Mutations in a minibinder against an HNH nuclease domain-containing protein

Target, an HNH nuclease domain-containing protein: MSESWISAKLRRLVQERAGNVCEYCLVSFVDFEVGFQIDHVIAEKHGGPTLDHNLCFTCMECNLAKGSDISTLVQGDLVRLFNPRIDFWGEHFILNGPTICSQTAAGAGTLRLLGINDPARVGLRKMLIKAGRYPNAQALRLIDRHA

Starting binder: DEDFYFRAFRKFSRLFYKLIKKKFGKNKKKFKKLIKAFQDFQYELVKFKLKFENGGSSKSFRKAFRFFLKKMSKFVKNNFSSSFRKLFKKLLKA

Structure prediction before any mutation:
Amino acid sequence: MSESWISAKLRRLVQERAGNVCEYCLVSFVDFEVGFQIDHVIAEKHGGPTLDHNLCFTCMECNLAKGSDISTLVQGDLVRLFNPRIDFWGEHFILNGPTICSQTAAGAGTLRLLGINDPARVGLRKMLIKAGRYPNAQALRLIDRHA
Amino acid sequence: DEDFYFRAFRKFSRLFYKLIKKKFGKNKKKFKKLIKAFQDFQYELVKFKLKFENGGSSKSFRKAFRFFLKKMSKFVKNNFSSSFRKLFKKLLKA
Repeated sequence: MSESWISAKLRRLVQERAGNVCEYCLVSFVDFEVGFQIDHVIAEKHGGPTLDHNLCFTCMECNLAKGSDISTLVQGDLVRLFNPRIDFWGEHFILNGPTICSQTAAGAGTLRLLGINDPARVGLRKMLIKAGRYPNAQALRLIDRHA
Repeated sequence: DEDFYFRAFRKFSRLFYKLIKKKFGKNKKKFKKLIKAFQDFQYELVKFKLKFENGGSSKSFRKAFRFFLKKMSKFVKNNFSSSFRKLFKKLLKA
């Protein structure tokens, strides 16, 4: 609520770059239509700039759960969160049906902190899979992107 | 008219979300409860969209829509002030 103003042009760039999917849990804006946010990957309170290199497109649940966090504990170690601007989704996560599994400590910390596999969220993704809407083509592009 | 109901859902969703952010952002605990309720609302809306797109009849859709509005009206009554309830009732009549 106290974030810097983000221009309409910048908002559109970030949303279109993400292909209308949440860059964490891959659900599509088309299915929800409301509540998606342009979010700072590194929160402004931590010095993160309001630039396309530090902005991502997120669903309401991922945005609210992440808040201003940029790291978390994983097995006692402080670990950075997955960063959609510098990391490849498929290197940190595997989509296993409606469940997103981790492949790295950053992935594991991100899943837990953002509550990505909370039962209601898994239930929603299961319903979207049954309807042939998850993962969509844009989500697959993010999954398959590599260096 | 199914397109009318979907447009009404989208309009209601945008207004409801803006109202939640504006009115309750100061109370983080109440704000979280409202956001959870909004997520449940979005869940039901997704269910309705999928049911309709998979060949649901207009009669079946209207029945499901009325049931959903009844559930949301009950939730709003139990969790929100009289001024917010009045706004919600206006949206139901549209």

All structures and binding effects described here were computed, and would need to be confirmed by experiment.

1. Four binder mutations were made: serine 13 to glutamine, tyrosine 17 to phenylalanine, isoleucine 35 to phenylalanine and lysine 47 to glycine. On the target, Ser13 had touched Val34, Ile35 Leu64, and Lys47 Met127, while Tyr17 lay against Val34, Gly35 and Met60 and hydrogen-bonded to Gln37. The variant was predicted to bind better and became the current lead. Phe17 gave up the hydrogen bond and target Val34 but reached Leu64, and Phe35 spanned target Met60, Glu61 and Leu64. Gln13 kept its contact, Gly47 mostly withdrew, and binder Gln39 gained a hydrogen bond to target Glu61. Fuller aromatic cover of the greasy Met60/Leu64 patch may explain the gain, although no mutation was isolated.

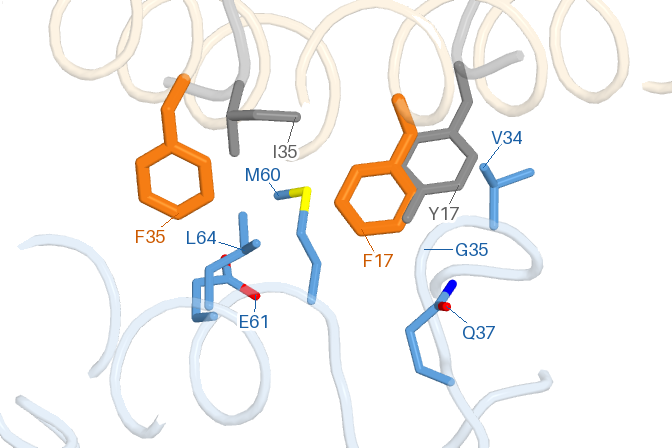
Tyr17 to Phe and Ile35 to Phe near target Met60 and Leu64, with old side chains gray, new ones orange and target residues blue. These views use one predicted model apiece and draw its polar contacts as dashes; only those that persist from model to model count as bonds in the text.

2. Glutamine 13 was changed to isoleucine, valine 46 to methionine and leucine 50 to glutamate. Gln13 had touched target Val34, Val46 target Leu124 and Met127, and Leu50 target Met127, Ala131 and Arg133. Predicted affinity fell far below the current lead's. No reliable complex emerged, but a charge at 50 and a longer chain at 46 may have fitted this largely nonpolar surface poorly.

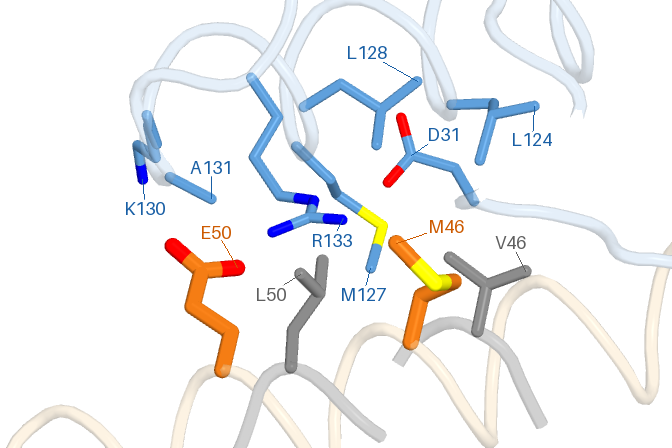
Val46 to Met and Leu50 to Glu near target Leu124, Met127 and Arg133.

3. This round changed phenylalanine 38 to aspartate and tyrosine 43 to methionine. Phe38 had rested on target Met60, and Tyr43 on target Phe32, Ala120 and Leu124, with a hydrogen bond to Glu61. The variant was expected to bind much less tightly. Its placement was uncertain, and losing two central rings while putting a charge beside Met60 was a plausible cause.

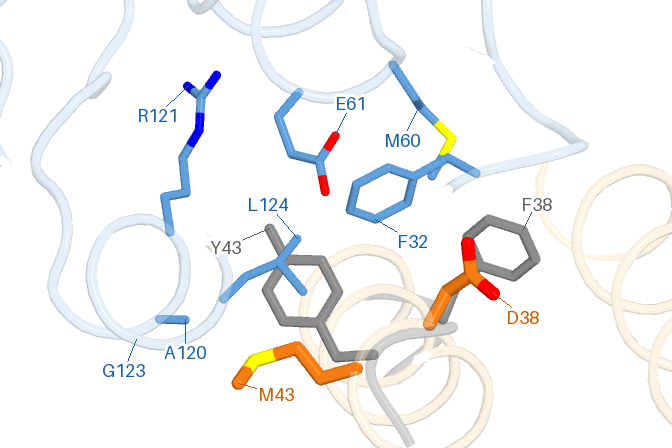
Tyr43 to Met and Phe38 to Asp near target Phe32, Met60 and Glu61.

4. The mutations were phenylalanine 35 to leucine, valine 46 to tryptophan and lysine 49 to tyrosine. Phe35 had covered the target's Met60/Leu64 patch and Val46 its Leu124 and Met127, while Lys49 bonded to its Glu33 and Val30 backbone. When these were modeled, the complex was strongly destabilized. No dependable pose was found; tryptophan may have been too bulky, and tyrosine could not form the salt bridge.

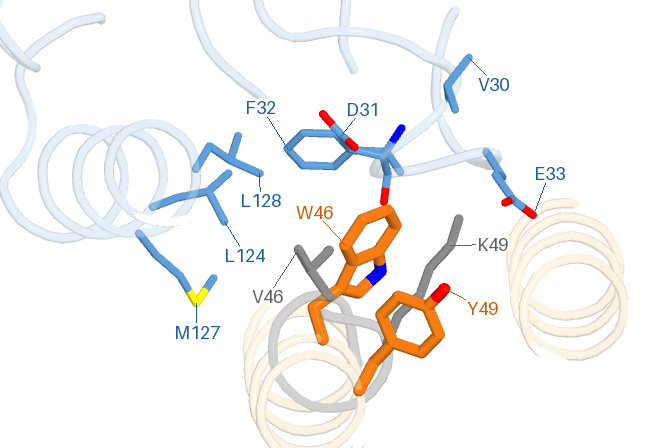
Val46 to Trp and Lys49 to Tyr, overlaid on the lead's pose near target Glu33 and Leu124.

5. Arginine 10 became histidine, phenylalanine 17 tyrosine, phenylalanine 38 leucine and glutamine 39 glutamate. Arg10 had paired with target Glu33, both rings had touched target Met60, and Gln39 had hydrogen-bonded to target Glu61. The binder was predicted to engage the target far less tightly, with no clear pose. Since the starting binder had accommodated Tyr17, likelier causes were a weakened Glu33 pairing, reduced packing at 38 and repulsion by Glu61.

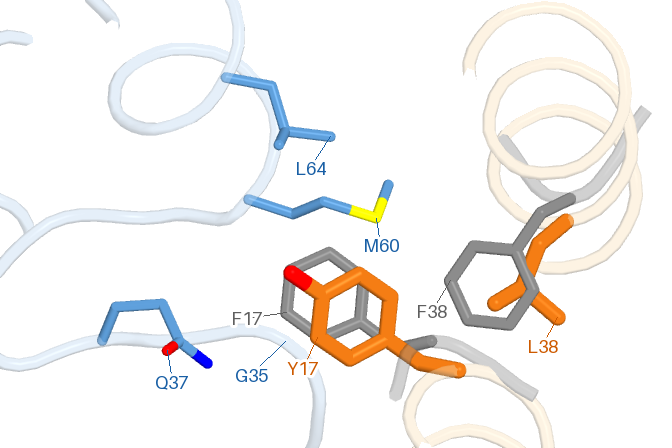
Phe17 to Tyr and Phe38 to Leu, overlaid on the lead's pose near target Gln37 and Met60.

6. Valine 46, which touched target Leu124 and Met127, was changed to isoleucine, and phenylalanine 65, which had no lasting target contact, to leucine. The computed verdict was an improved binder, which became the current lead. Ile46 kept target Leu124 and exchanged Met127 for Asp31 and Phe32, while binder Phe17 lost target Leu64. One extra carbon on a branched side chain probably filled the site better, though Leu65 could have helped indirectly.

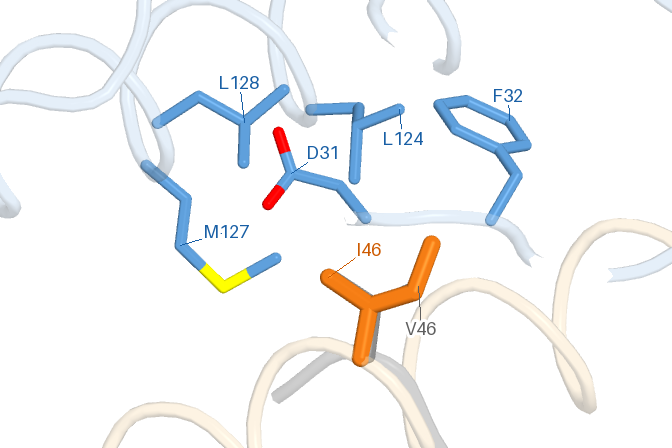
Val46 to Ile among target Asp31, Phe32, Leu124 and Met127.

7. This round combined arginine 14 to asparagine, phenylalanine 24 to methionine, tyrosine 43 to serine and isoleucine 46 to threonine. Arg14 had grazed target Val34, Phe24 lay in a loop off the interface, and Tyr43 and Ile46 both touched target Phe32 and Leu124. The variant was predicted to bind far worse and could not be placed reliably. Small polar side chains at 43 and 46 probably left that hydrophobic surface uncovered.

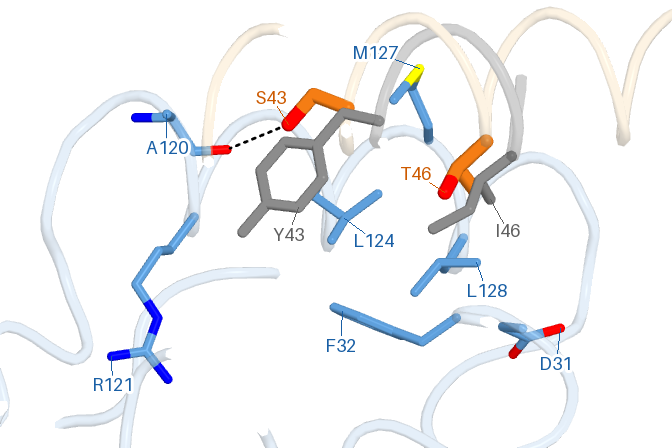
Tyr43 to Ser and Ile46 to Thr near target Phe32 and Leu124.

8. Phenylalanine 24, off the interface, was changed to isoleucine, and isoleucine 46, against target Asp31, Phe32 and Leu124, to methionine. Computed affinity was greatly diminished. Met46 lost target Leu124, binder Gln42 its hydrogen bond to the target's Val34 backbone, and binder Lys49 its salt bridge to target Glu33. Unbranched, flexible methionine may have seated the helix poorly, although Ile24 could have affected the fold.

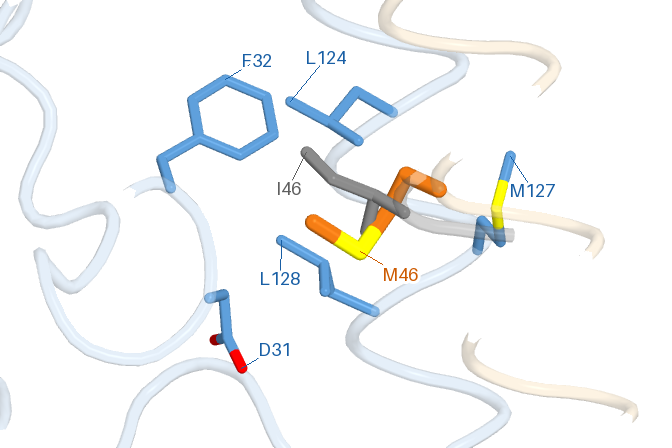
Ile46 to Met near target Asp31, Phe32 and Leu124.

9. The mutations were phenylalanine 17 to leucine, phenylalanine 38 to histidine, leucine 50 to alanine and glutamate 53 to lysine. Both rings had touched target Met60, Leu50 had lain on target Met127 and Ala131, and Glu53 had paired with target Arg133. Much weaker binding was predicted, with no trustworthy pose. Reduced hydrophobic packing and a positive charge facing Arg133 could each have contributed.

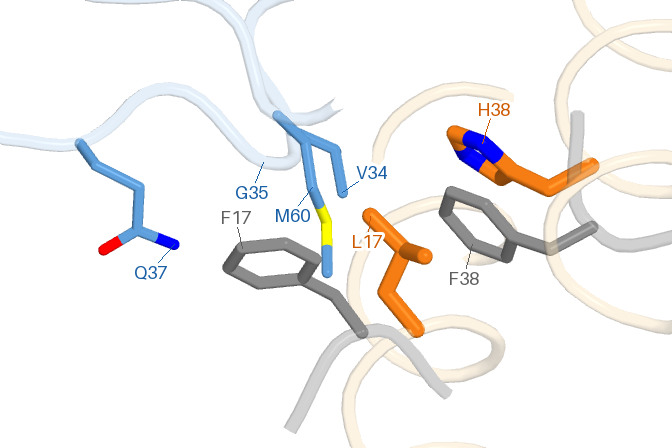
Phe17 to Leu and Phe38 to His near target Val34 and Met60.

10. Glutamine 39 and glutamate 53, partners of target Glu61 and Arg133 respectively, were both changed to tyrosine. In the model, the complex was greatly destabilized. The binder found no definite position, perhaps because bulky rings could not reproduce those polar pairings.

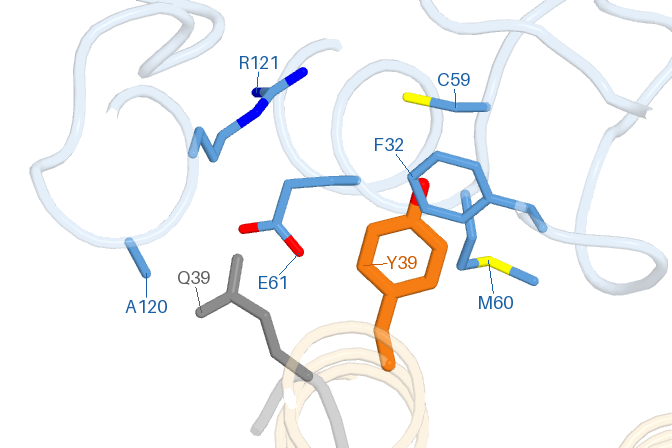
Gln39 to Tyr near target Glu61, Ala120 and Arg121.

11. Arginine 10 became tyrosine, lysine 36 threonine and tyrosine 43 valine. Arg10 had paired with target Glu33, Lys36 had brushed target Ala120, and Tyr43 had linked target Glu61 to Phe32, Ala120 and Leu124. The binder was expected to engage the target much more weakly and had no settled pose. Tyr10 lacked the charge for a salt bridge, and Val43 probably lacked the ring's reach.

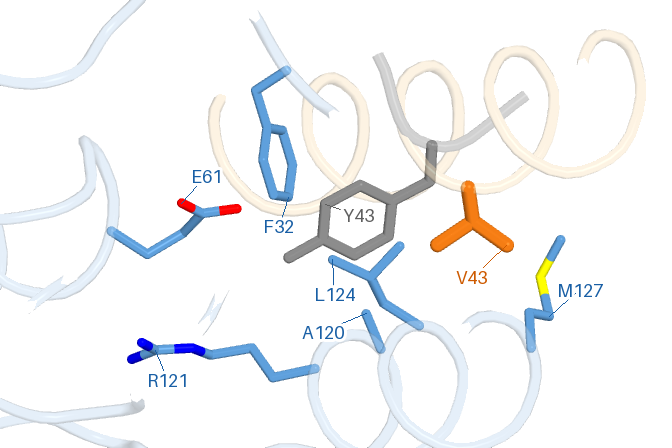
Tyr43 to Val near target Phe32, Glu61 and Leu124.

12. This round changed phenylalanine 9 to alanine, arginine 10 to lysine and lysine 21 to glutamine. Phe9 had no lasting target contact, Arg10 paired with target Glu33, and Lys21 touched target Met1 and hydrogen-bonded to Gln37. The predicted verdict was a better binder, and it became the current lead. Lys10 kept the salt bridge and Gln21 the hydrogen bond, while the Met1 contact disappeared. These contacts did not explain the gain.

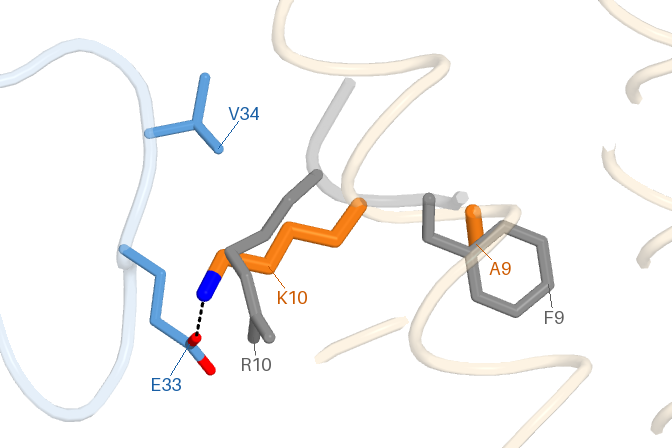
Arg10 to Lys and Phe9 to Ala near target Glu33 and Val34.

13. Serine 82 was changed to glutamate and phenylalanine 88 to tyrosine, both in the binder's fourth helix, off the interface. The variant was predicted to bind about equally and was not carried forward. Neither new residue engaged the target, which probably accounted for the tolerance.

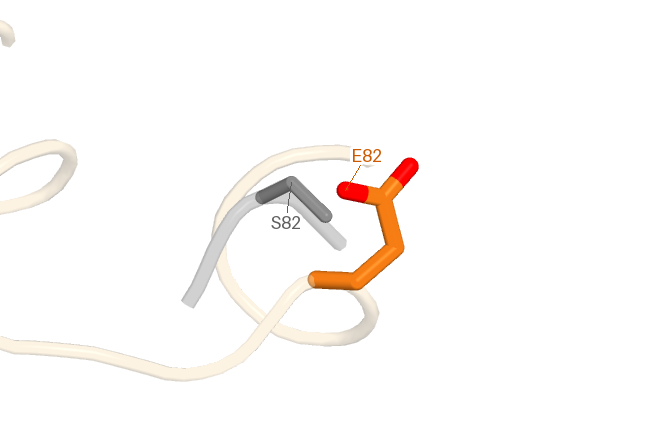
Ser82 to Glu, with no target residue close enough to draw.

14. The mutations were phenylalanine 31 to valine, phenylalanine 35 to tyrosine, glutamine 39 to methionine and tyrosine 43 to leucine. Both phenylalanines had touched target Leu64, and Gln39 and Tyr43 had hydrogen-bonded to target Glu61. Modeled affinity dropped sharply, and no credible pose remained. Removing both donors to Glu61 was one likely cause, and altered packing on Leu64 another.

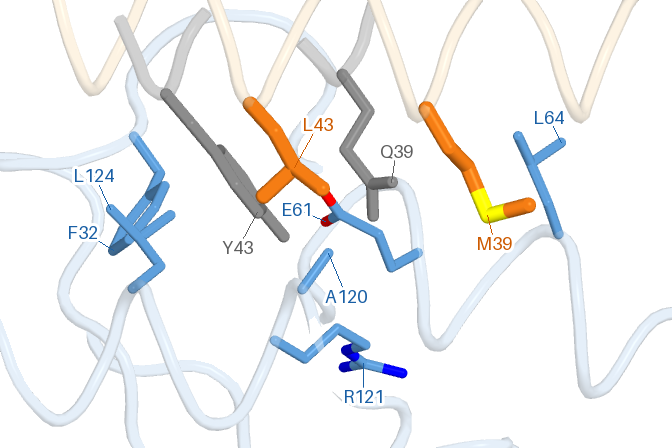
Tyr43 to Leu and Gln39 to Met near target Phe32 and Glu61.

15. Phenylalanine 31 became proline, lysine 36 arginine, phenylalanine 38 alanine and isoleucine 46 valine. On the target, Phe31 had touched Leu64, Lys36 had skimmed Ala120, Phe38 had covered Val34 and Met60, and Ile46 had met Asp31, Phe32 and Leu124. The variant was predicted to bind less tightly. Positions 31, 36 and 38 made no lasting contact, and binder Phe35 lost target Met60, while Val46 lay on target Phe32, Leu124 and Met127. Despite a few new contacts elsewhere, losing two rings probably weakened the packing, and proline may have disturbed the helix.

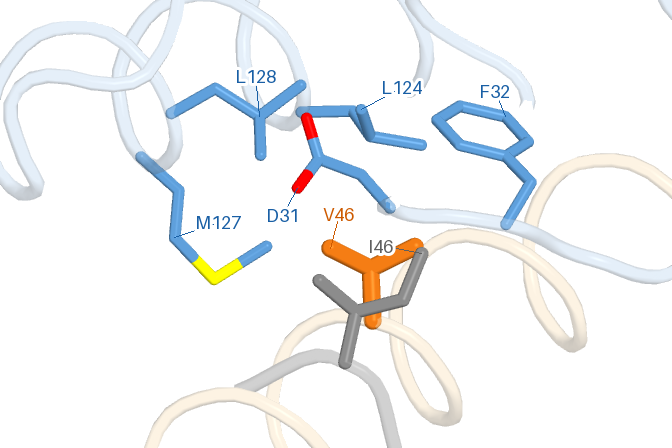
Ile46 to Val near target Phe32, Leu124 and Met127.

16. Phenylalanine 6 was changed to leucine and lysine 90 to glutamate; neither had consistently touched the target. The modeled complex was about as stable as before, and the current lead was kept. Both positions stayed off the interface, and small contact shifts elsewhere apparently mattered little.

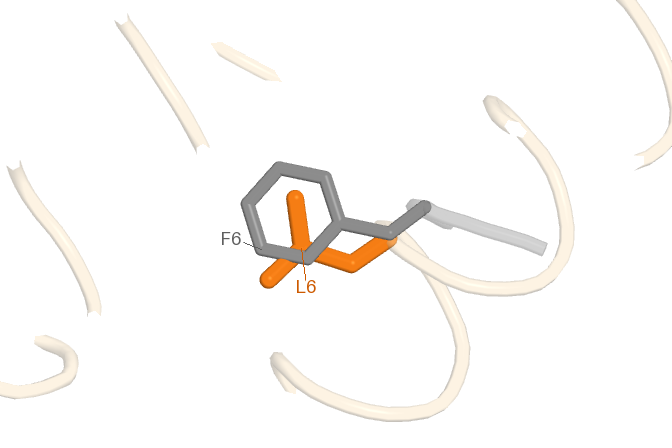
Phe6 to Leu, with no target residue close enough to draw.

17. Arginine 7, off the interface, was changed to lysine, and glutamine 39, hydrogen-bonded to target Glu61, to arginine. The binder was predicted to engage the target less tightly, even though Arg39 formed a salt bridge with Glu61. The contacts did not account for this, but desolvation or repulsion by nearby target Arg121 might have outweighed the new pairing.

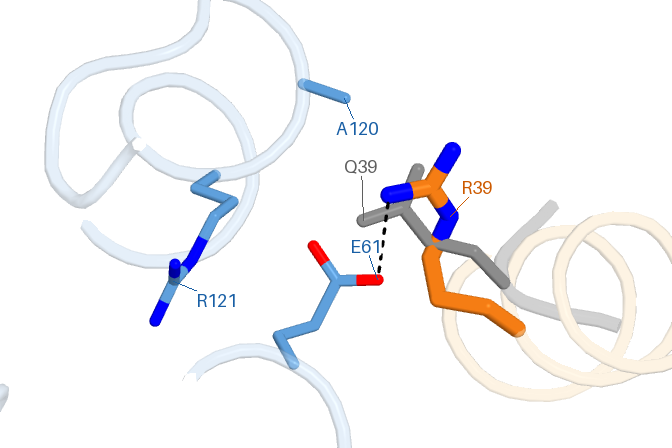
Gln39 to Arg near target Glu61, Ala120 and Arg121.

18. This round combined phenylalanine 31 to leucine, glutamine 42 to glutamate, isoleucine 46 to glycine and lysine 49 to tyrosine. On the target, Phe31 had touched Leu64, Gln42 had hydrogen-bonded to the Phe32 and Val34 backbone, Ile46 had lain on Phe32 and Leu124, and Lys49 had paired with Glu33. The computed verdict was a severely impaired binder, without a reliable pose. Glu42 lacked an amide donor, Gly46 probably left a cavity, and Tyr49 removed a salt bridge.

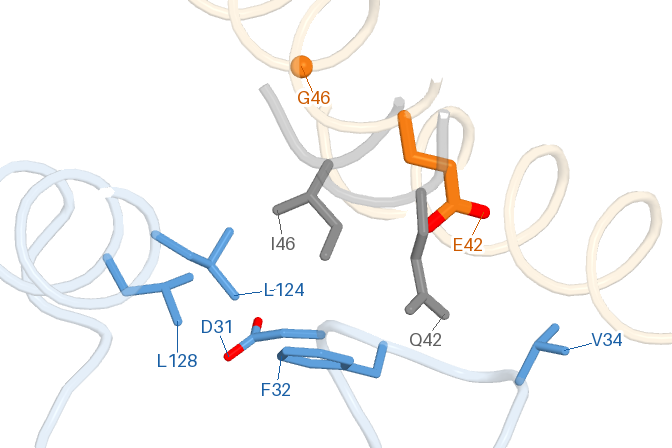
Ile46 to Gly and Gln42 to Glu, overlaid on the lead's pose near target Phe32 and Val34.

The best design was the lead from round 12, carrying the mutations of rounds 1, 6 and 12. It was predicted to bind far better than the starting binder, with a confidently modeled interface.

Final binder: DEDFYFRAAKKFQRLFFKLIQKKFGKNKKKFKKLFKAFQDFQYELIGFKLKFENGGSSKSFRKALRFFLKKMSKFVKNNFSSSFRKLFKKLLKA

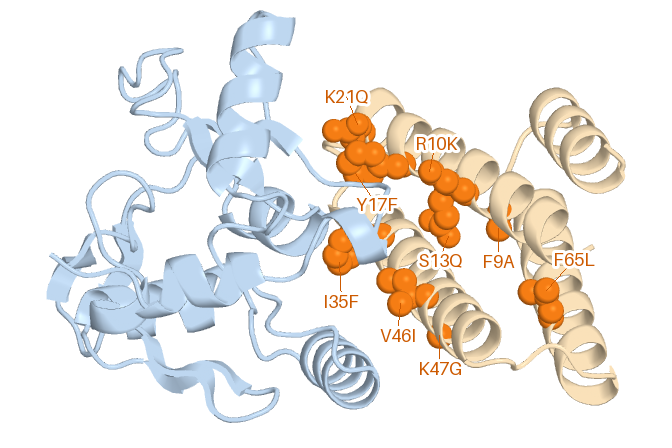
The final complex, with the target pale blue, the binder pale orange and side chains that differ from the start shown as orange spheres.

Overall, the predictions favored hydrophobic cover of two target patches by the binder's first two helices. Binder Phe17, Phe31, Phe35 and Phe38 covered target Val34, Met60 and Leu64, while binder Tyr43, Ile46 and Leu50 covered target Phe32, Leu124 and Met127. Position 43 appeared to need a ring with a hydroxyl for target Glu61, and position 46 a compact, branched hydrophobic side chain.

Around these patches, the models favored positive residues at binder positions 10 and 49 for target Glu33, and glutamate at 53 for target Arg133. Neutral glutamines suited 21, 39 and 42, facing target Gln37, Glu61 and the Phe32/Val34 backbone respectively. The predictions argued against shrinking the central rings, charging the hydrophobic positions, replacing Gln39, and putting long, bulky or polar residues at 46. Because mutations were always made in groups, each of these preferences remained an inference.